A nanobody against a PadR family transcriptional regulator

The site on this PadR family transcriptional regulator from Bacillota is largely helical, and it mixes nonpolar side chains with charges of both signs. A binder must cover the former while leaving the latter either paired or in contact with water.

Target sequence: MSTSQMLKGILEGCLLAIISEGEIYGYEMSEKLAKYGFTMASEGSIYPLLIRMQKEGLITSVMKESPSGPKRKYYTLTEKGEEVT

Starting nanobody (VHH): QLQLVETGGGLVKPGGSLRLSCVVSGFPLEFFIMAWVRQAPGKELEWVSSILAFYGETYYEDSVKGRFTISTDNAKNTLYLQMSSLKPEDTAVYYCARGDGDDITTVKSFDHWGQGTQVTVSS

Modelled complex:
């Protein structure tokens, strides 16, 4: 297996774990990944993973009002996503 | 110091082909949503194609599907658009862009842009 394939699985697992802790949007996820040691995961680099996990039925999203500004897309686990976490 | 530089535009007759290139520096394009967006004279920006290189997934606007192919060379950090069967309505400035959101087709979701390369399809 390539290094990229192993990194993909690890990052997907970390994102699922982060989302399992509660409803969250992209900027917050990037901050938590940085605290877990994935400092090269910029805000924009998580979105291909989120798109893939949503396509696989592991997560879903909803637009919500934010206390500090415009609507944000918040992610939550689906029933299938909870089963794999 | 992120930089996206498009090349490969030019004048071509209807039915012709061109290959656009976008050399990216400052980030590894493999891990981002990358896209081509065009603007025809007097028109708004129009999304053309997106790629998730890490997953090998590609997406196309309906009018270019089957004629255009988006691809990357991750080792060269370069994005491509192979255009075939070109039509006069494909005349536009073509931009390379990086996504910053999970919507791969919404122009407002792109946070970094190149300066564009002109494609003119005319007899």
């Amino acid at each position: 297996m390539s290094t990229s394939q192993m990194l993909k699985g690890i990052l997907e697992g970390c994102l699922l774990a982060i989302i399992s802790e509660g409803e969250i949007y992209g900027y917050e996820m990037s901050e938590k990944l940085a605290k877990y040691g994935f400092t090269m995961a910029s805000e924009g680099s998580i979105y291909p993973l989120l798109i893939r996990m949503q396509k696989e039925g592991l997560i879903t999203s909803v637009m919500k009002e934010s206390p500090s500004g415009p609507k944000r897309k918040y992610y939550t686990l689906t029933e299938k996503g909870e089963e794999v976490t | 110091q992120l930089q996206l530089v498009e090349t490969g535009g030019g004048l071509v007759k209807p039915g012709g082909s061109l290959r656009l290139s976008c050399v990216v520096s400052g980030f590894p394009l493999e891990f981002f949503i990358m896209a081509w967006v065009r603007q025809a004279p007097g028109k708004e920006l129009e999304w053309v194609s997106s790629i998730l290189a890490f997953y090998g997934e590609t997406y196309y606007e309906d009018s270019v599907k089957g004629r255009f192919t988006i691809s990357t060379d991750n080792a060269k950090n370069t994005l491509y658009l192979q255009m075939s069967s070109l039509k006069p309505e494909d005349t536009a400035v073509y931009y390379c862009a990086r996504g910053d959101g999970d919507d791969i087709t919404t122009v407002k979701s792109f946070d970094h842009w190149g300066q564009g390369t002109q494609v003119t399809v005319s007899s």

All structures here are predicted, and every binding outcome is computed from them rather than measured. Residues are numbered sequentially along each chain, not by an antibody convention, and all mutations are in the binder.

1. The mutation under evaluation is Asp102→Lys, and the result is a far looser predicted binder than the starting design. In CDR3, Asp102 forms a salt bridge with target Lys73, hydrogen bonds to Tyr75 and touches Ile51. The variant has no reliable pose, plausibly because it sets one positive charge against another.

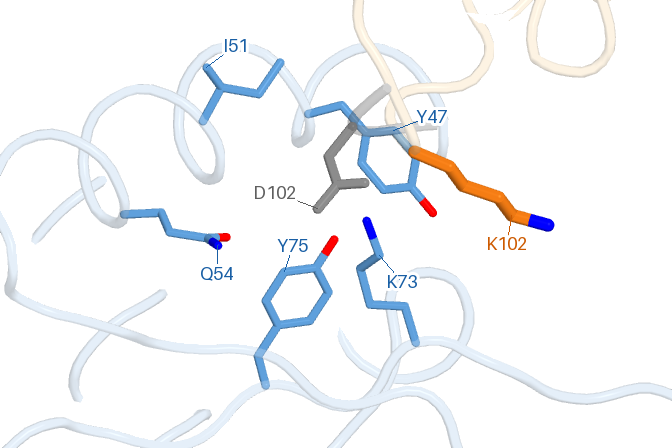
Asp102→Lys overlaid on the earlier pose, with the old side chain gray, the new one orange, and target residues including Ile51, Lys73 and Tyr75 blue. These views use one predicted model apiece and draw its polar contacts as dashes; the text goes by what most predictions agree on, which may be fewer bonds.

2. Given Leu52→Arg, the binder is expected to bind far worse. Leu52 in CDR2 rests on target Pro48 and Ile51, a nonpolar patch. The arginine variant cannot be placed with confidence, and the likely obstacle is the cost of burying a long, charged side chain there.

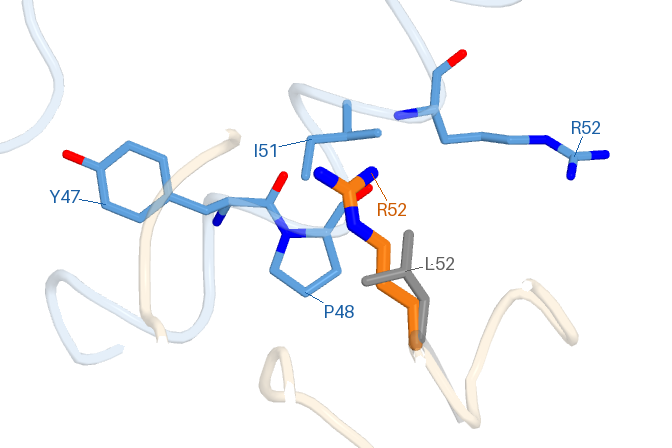
Leu52→Arg overlaid on the earlier pose, near target Pro48, Ile51 and Arg52.

3. For Phe32→Thr, the prediction is much worse binding. The CDR1 ring lies over target Gly44 and Ser45, small residues that let a flat group approach the backbone. No dependable pose emerges with threonine, which is probably too short to cover them.

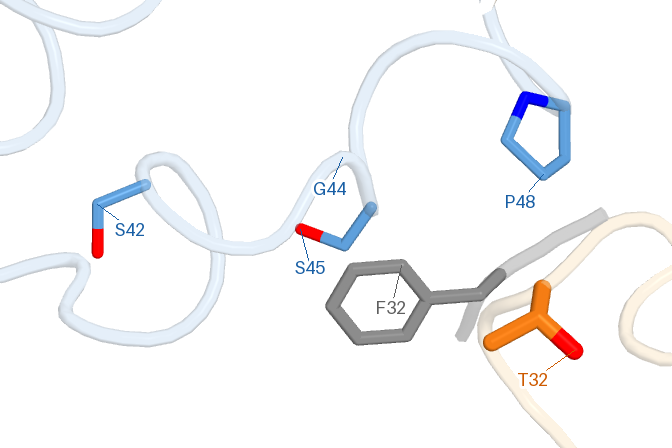
Phe32→Thr beside target Gly44 and Ser45.

4. In predicted binding, the variant with Glu30→Asp and Leu52→Val is severely impaired. Glu30 in CDR1 only grazes target Ser4, whereas Leu52 sits against Pro48 and Ile51. Both side chains lose a carbon and may fall short, but the pose is uncertain and their effects cannot be separated.

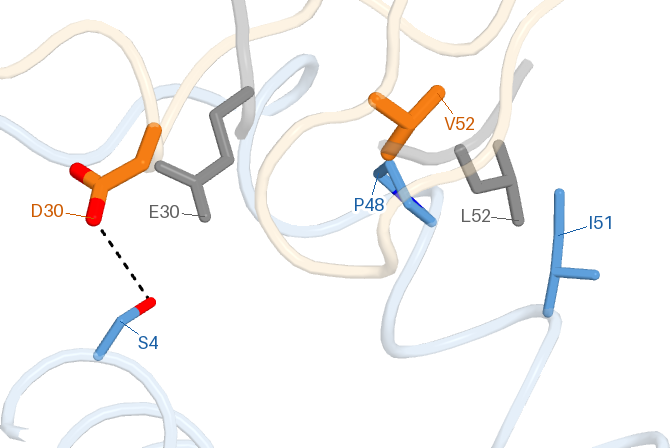
Leu52→Val and Glu30→Asp with target Ser4, Pro48 and Ile51.

5. Glu57→Asp with Asp102→Pro leaves the modelled hold on the target tighter. Position 57 in CDR2 keeps its salt bridges to target Arg52 and Lys55. Pro102 gives up the aspartate's polar bonds and packs against target Tyr47 and Lys73, perhaps also stiffening the loop. Neither mutation earns sole credit, and both enter the running best.

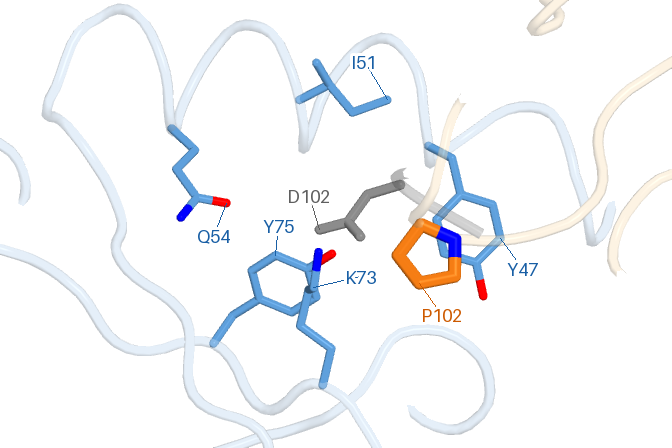
Asp102→Pro among target Tyr47, Ile51, Lys73 and Tyr75.

6. With Glu30→Arg and Asp57→Glu, predicted affinity sinks far below the running best. Position 30 hydrogen bonds to target Ser4 both before and after, and either acid at 57 pairs with target Arg52 and Lys55. These contacts do not explain the loss.

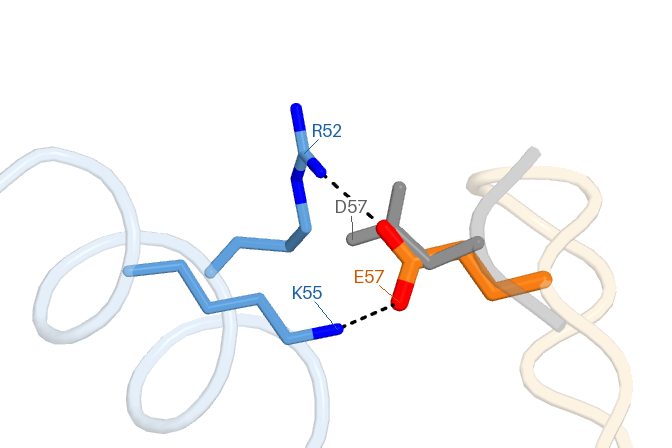
Asp57→Glu facing target Arg52 and Lys55.

7. The pair under evaluation is Gly99→Gln and Asp100→Arg, and it gives a looser predicted binder than the running best. In CDR3, position 100 trades a hydrogen bond to the backbone of target Gly44 for one to that of Ser42, and meets Glu43. Binder Phe32 and Ile33 gain contact with target Glu43 and Tyr47 respectively, while Gln99 finds no steady partner. Losing glycine's flexibility may outweigh the added contacts.

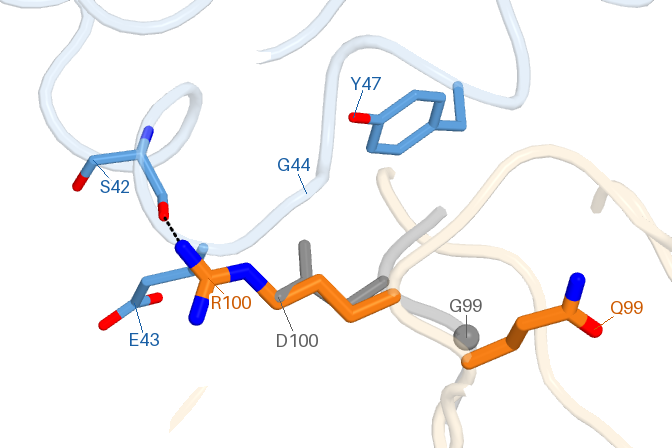
Asp100→Arg and Gly99→Gln near target Ser42, Glu43 and Gly44.

8. If the binder receives Phe31→Asn and Tyr59→Lys, it is expected to bind much worse. Phe31 in CDR1 leans on target Ser4 and Leu7, while Tyr59 in CDR2 only brushes Ile51. Lost aromatic packing is a reasonable explanation, though there is no trustworthy pose to support it.

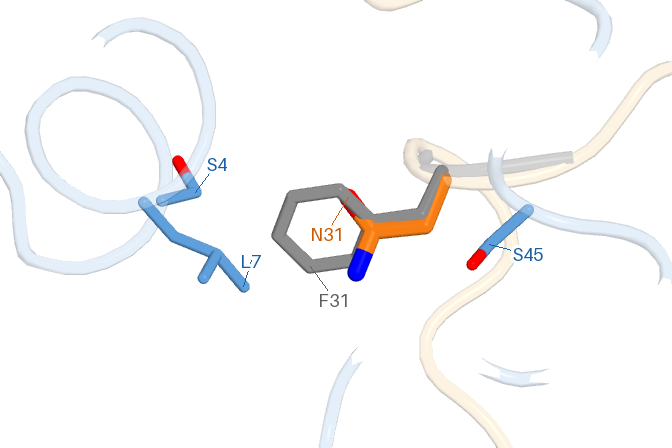
Phe31→Asn overlaid on the earlier pose, near target Ser4, Leu7 and Ser45.

9. For Phe32→His with Leu52→Trp, the prediction is far worse binding. The new arrangement is unresolved. Histidine offers target Gly44 and Ser45 a smaller, more polar ring, and tryptophan may crowd Pro48 and Ile51. Either could be responsible.

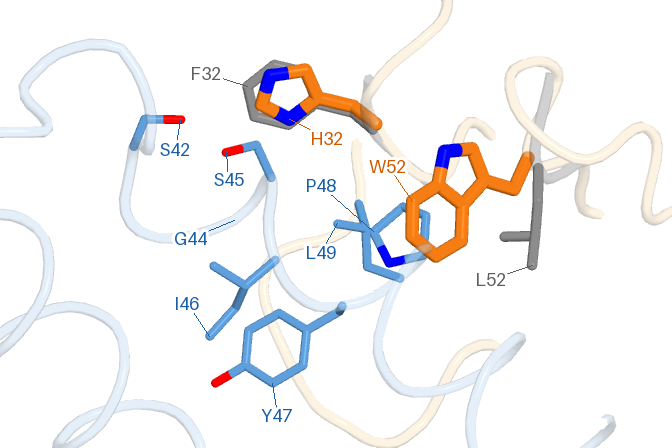
Phe32→His and Leu52→Trp overlaid on the earlier pose, near target Gly44, Ser45 and Pro48.

10. In computed binding, the variant with Phe32→Tyr and Tyr55→Met is greatly impaired. Tyr55 in CDR2 nestles among target Lys8, Pro48, Leu49 and Arg52 and hydrogen bonds to Glu12. Methionine cannot supply that bond, and Tyr32 adds a hydroxyl that needs accommodating, but no firm pose shows which matters more.

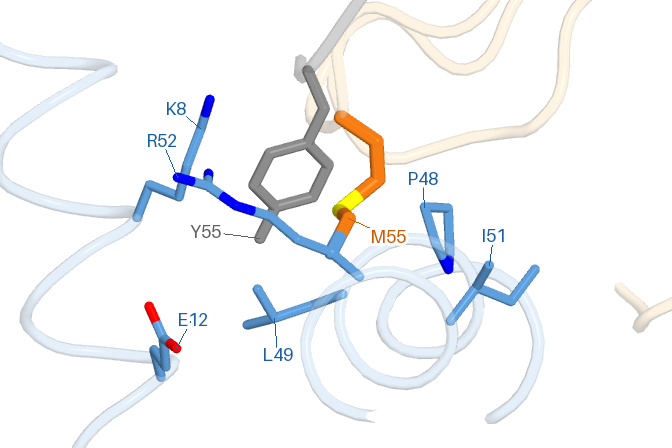
Tyr55→Met among target Lys8, Glu12, Pro48, Leu49 and Arg52.

11. Asp57→Glu with Asp100→Trp leaves the predicted hold tighter than that of the running best. Glu57 keeps both salt bridges and adds packing against target Lys55. Trp100 forgoes the hydrogen bond to target Gly44 and lies against Glu43, plausibly relieving repulsion between acids. Binder Pro28 and Phe32 also reach target Met40, and Phe32 meets Glu43. Both mutations are carried forward, and the tolerance of Glu57 here casts suspicion on Arg30 in variant 6.

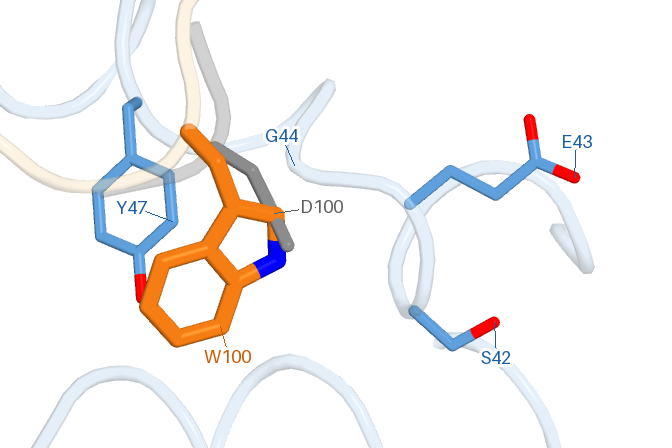
Asp100→Trp beside target Glu43, Gly44 and Tyr47.

12. With Tyr59→Arg and Gly101→Asn, expected affinity falls far below the running best. Tyr59 and Gly101 make only glancing contact with target Ile51 and Tyr47 respectively, and the variant's placement is uncertain, so contacts explain little. CDR3 may need glycine's freedom, or the basic residues of the site may repel arginine.

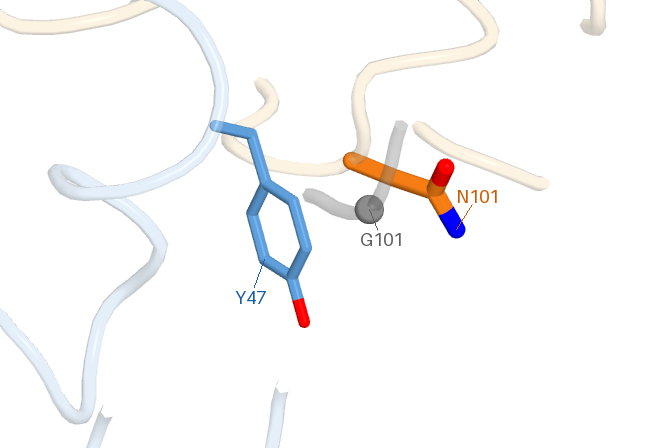
Gly101→Asn overlaid on the earlier pose, beside target Tyr47.

13. Under evaluation are Phe32→Tyr and Pro102→Asp, which give a far looser predicted binder. Tyr32 gains a hydrogen bond to target Ser42 but loses Met40 and Glu43. Asp102 recovers its bonds to target Lys73 and Tyr75 but leaves Tyr47. Binder Glu30 and Phe54 also release target Ser4, and binder Arg98 loses its salt bridge to Glu43. The new polar bonds apparently cannot repay these wider losses.

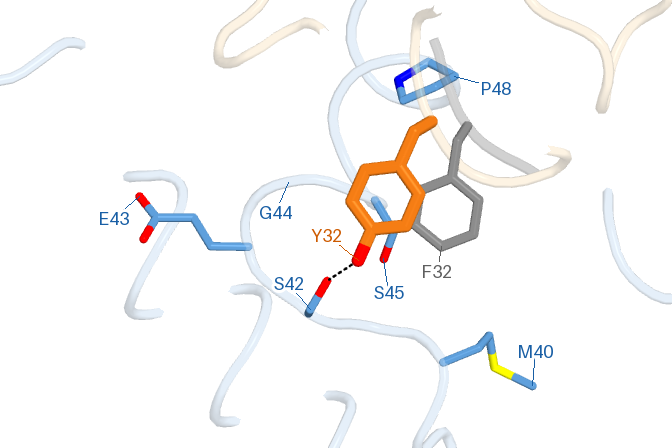
Phe32→Tyr near target Met40, Ser42, Glu43 and Gly44.

14. Given Leu52→Phe, the binder is predicted to bind far worse. Leucine's packing on target Pro48 and Ile51 gives way to an uncertain pose. Since phenylalanine is also nonpolar, this patch seems to select for size and shape.

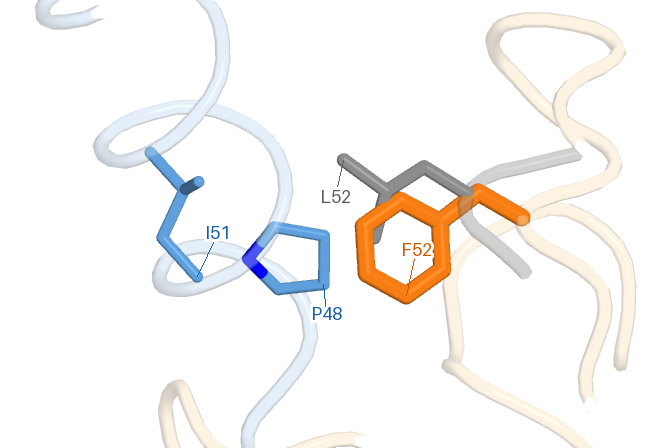
Leu52→Phe against target Pro48 and Ile51.

15. For Phe54→Leu, the prediction is better binding. This CDR2 position keeps its packing on target Lys8 and Leu49 while losing contact with Ser4 and a backbone hydrogen bond to Lys8. The contacts alone do not account for the gain, although the smaller side chain may settle with less strain. Leu54 joins the running best.

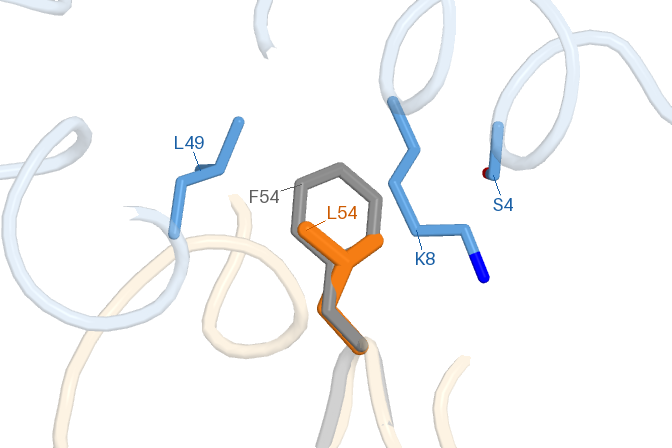
Phe54→Leu with target Ser4, Lys8 and Leu49.

16. In modelled binding, the Tyr55→Gln variant is severely impaired. Tyrosine combines broad packing, from target Lys8 across to Arg52, with a hydrogen bond to Glu12. Glutamine yields no reliable pose, suggesting that the ability to hydrogen bond is insufficient without the ring's surface and reach.

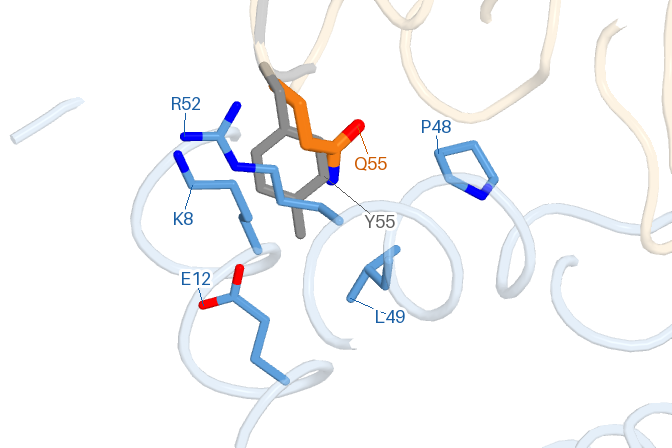
Tyr55→Gln overlaid on the earlier pose, near target Lys8, Glu12 and Arg52.

17. Glu30→Ser with Arg98→Lys leaves the computed hold much looser. Glu30 hydrogen bonds to target Ser4, and Arg98 in CDR3 pairs with target Glu43. Serine is shorter, and lysine keeps the charge without arginine's forked head, so either link might fail. The variant's own contacts are unresolved.

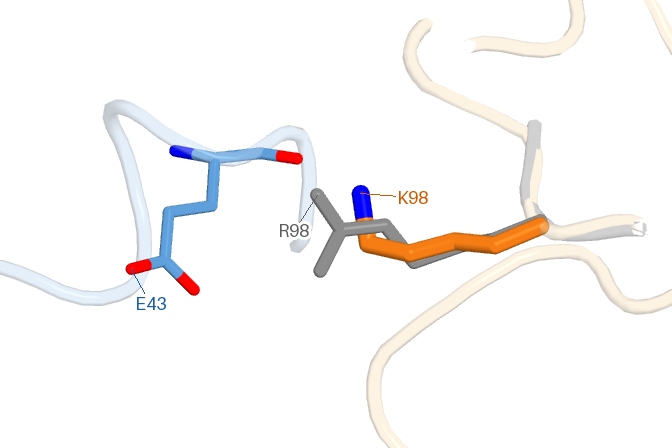
Arg98→Lys overlaid on the earlier pose, beside target Glu43.

18. With Glu57→Arg and Tyr59→Arg, predicted affinity drops far below the running best. The acid that pairs with target Arg52 and Lys55 disappears, and two positive charges arrive. Repulsion is the probable cause, though the variant has no dependable pose.

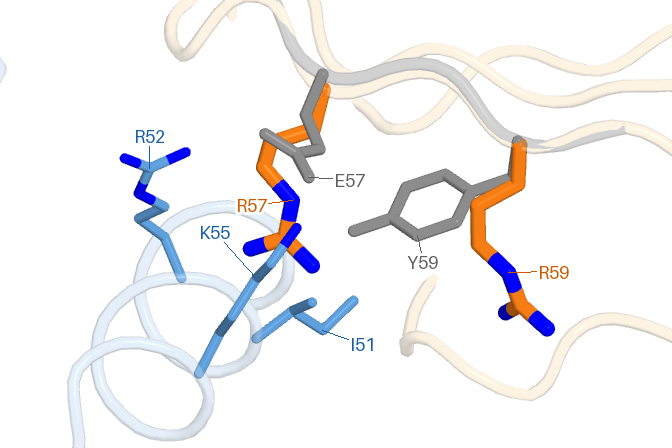
Glu57→Arg and Tyr59→Arg overlaid on the earlier pose, near target Ile51, Arg52 and Lys55.

19. Leu52→Phe is evaluated again, now alongside Leu54, and gives a far looser predicted binder than the running best. Once more it cannot be placed reliably. A smaller residue at 54 apparently makes no room for a ring over target Pro48 and Ile51.

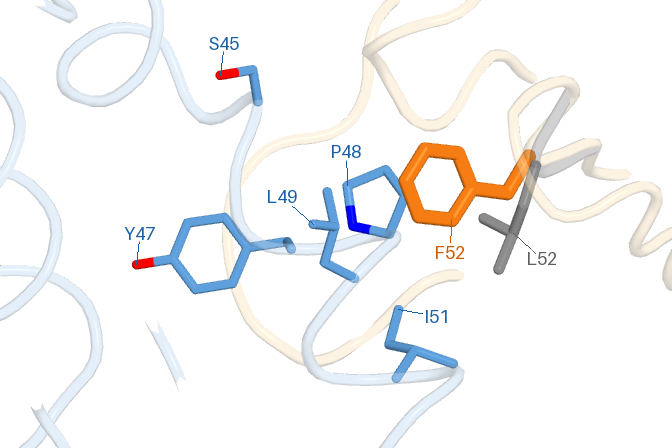
Leu52→Phe overlaid on the earlier pose, near target Tyr47, Pro48 and Ile51.

The best design overall is variant 15, predicted to bind far better than the start, with an interface modelled at moderate confidence. It carries Phe54→Leu, Asp100→Trp and Asp102→Pro, position 57 having returned to glutamate.

Final sequence: QLQLVETGGGLVKPGGSLRLSCVVSGFPLEFFIMAWVRQAPGKELEWVSSILALYGETYYEDSVKGRFTISTDNAKNTLYLQMSSLKPEDTAVYYCARGWGPDITTVKSFDHWGQGTQVTVSS

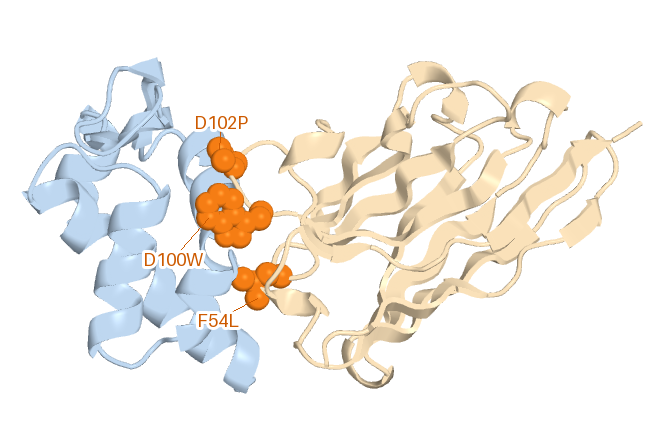
The final complex, with the target pale blue, the binder pale orange and side chains that differ from the start as orange spheres.

The predictions favor a closely fitted nonpolar center. Binder Ile33 and Leu52 cover target Pro48 and Ile51, Phe32 lies over target Gly44 and Ser45, and Tyr55 supplies both a ring for packing and a hydroxyl for target Glu12. Single mutations support the choices at 32, 52 and 55, as well as leucine over phenylalanine at 54.

Around that center, the evidence comes mostly from paired mutations. It favors Phe31 against target Leu7, Trp100 and Pro102 around target Tyr47, an acid at 57 for target Arg52 and Lys55, Arg98 for target Glu43, and Glu30 for target Ser4. The predictions disfavor positive charge at 57 or 102, charge or extra bulk at 52, and loss of the ring at 32 or 55.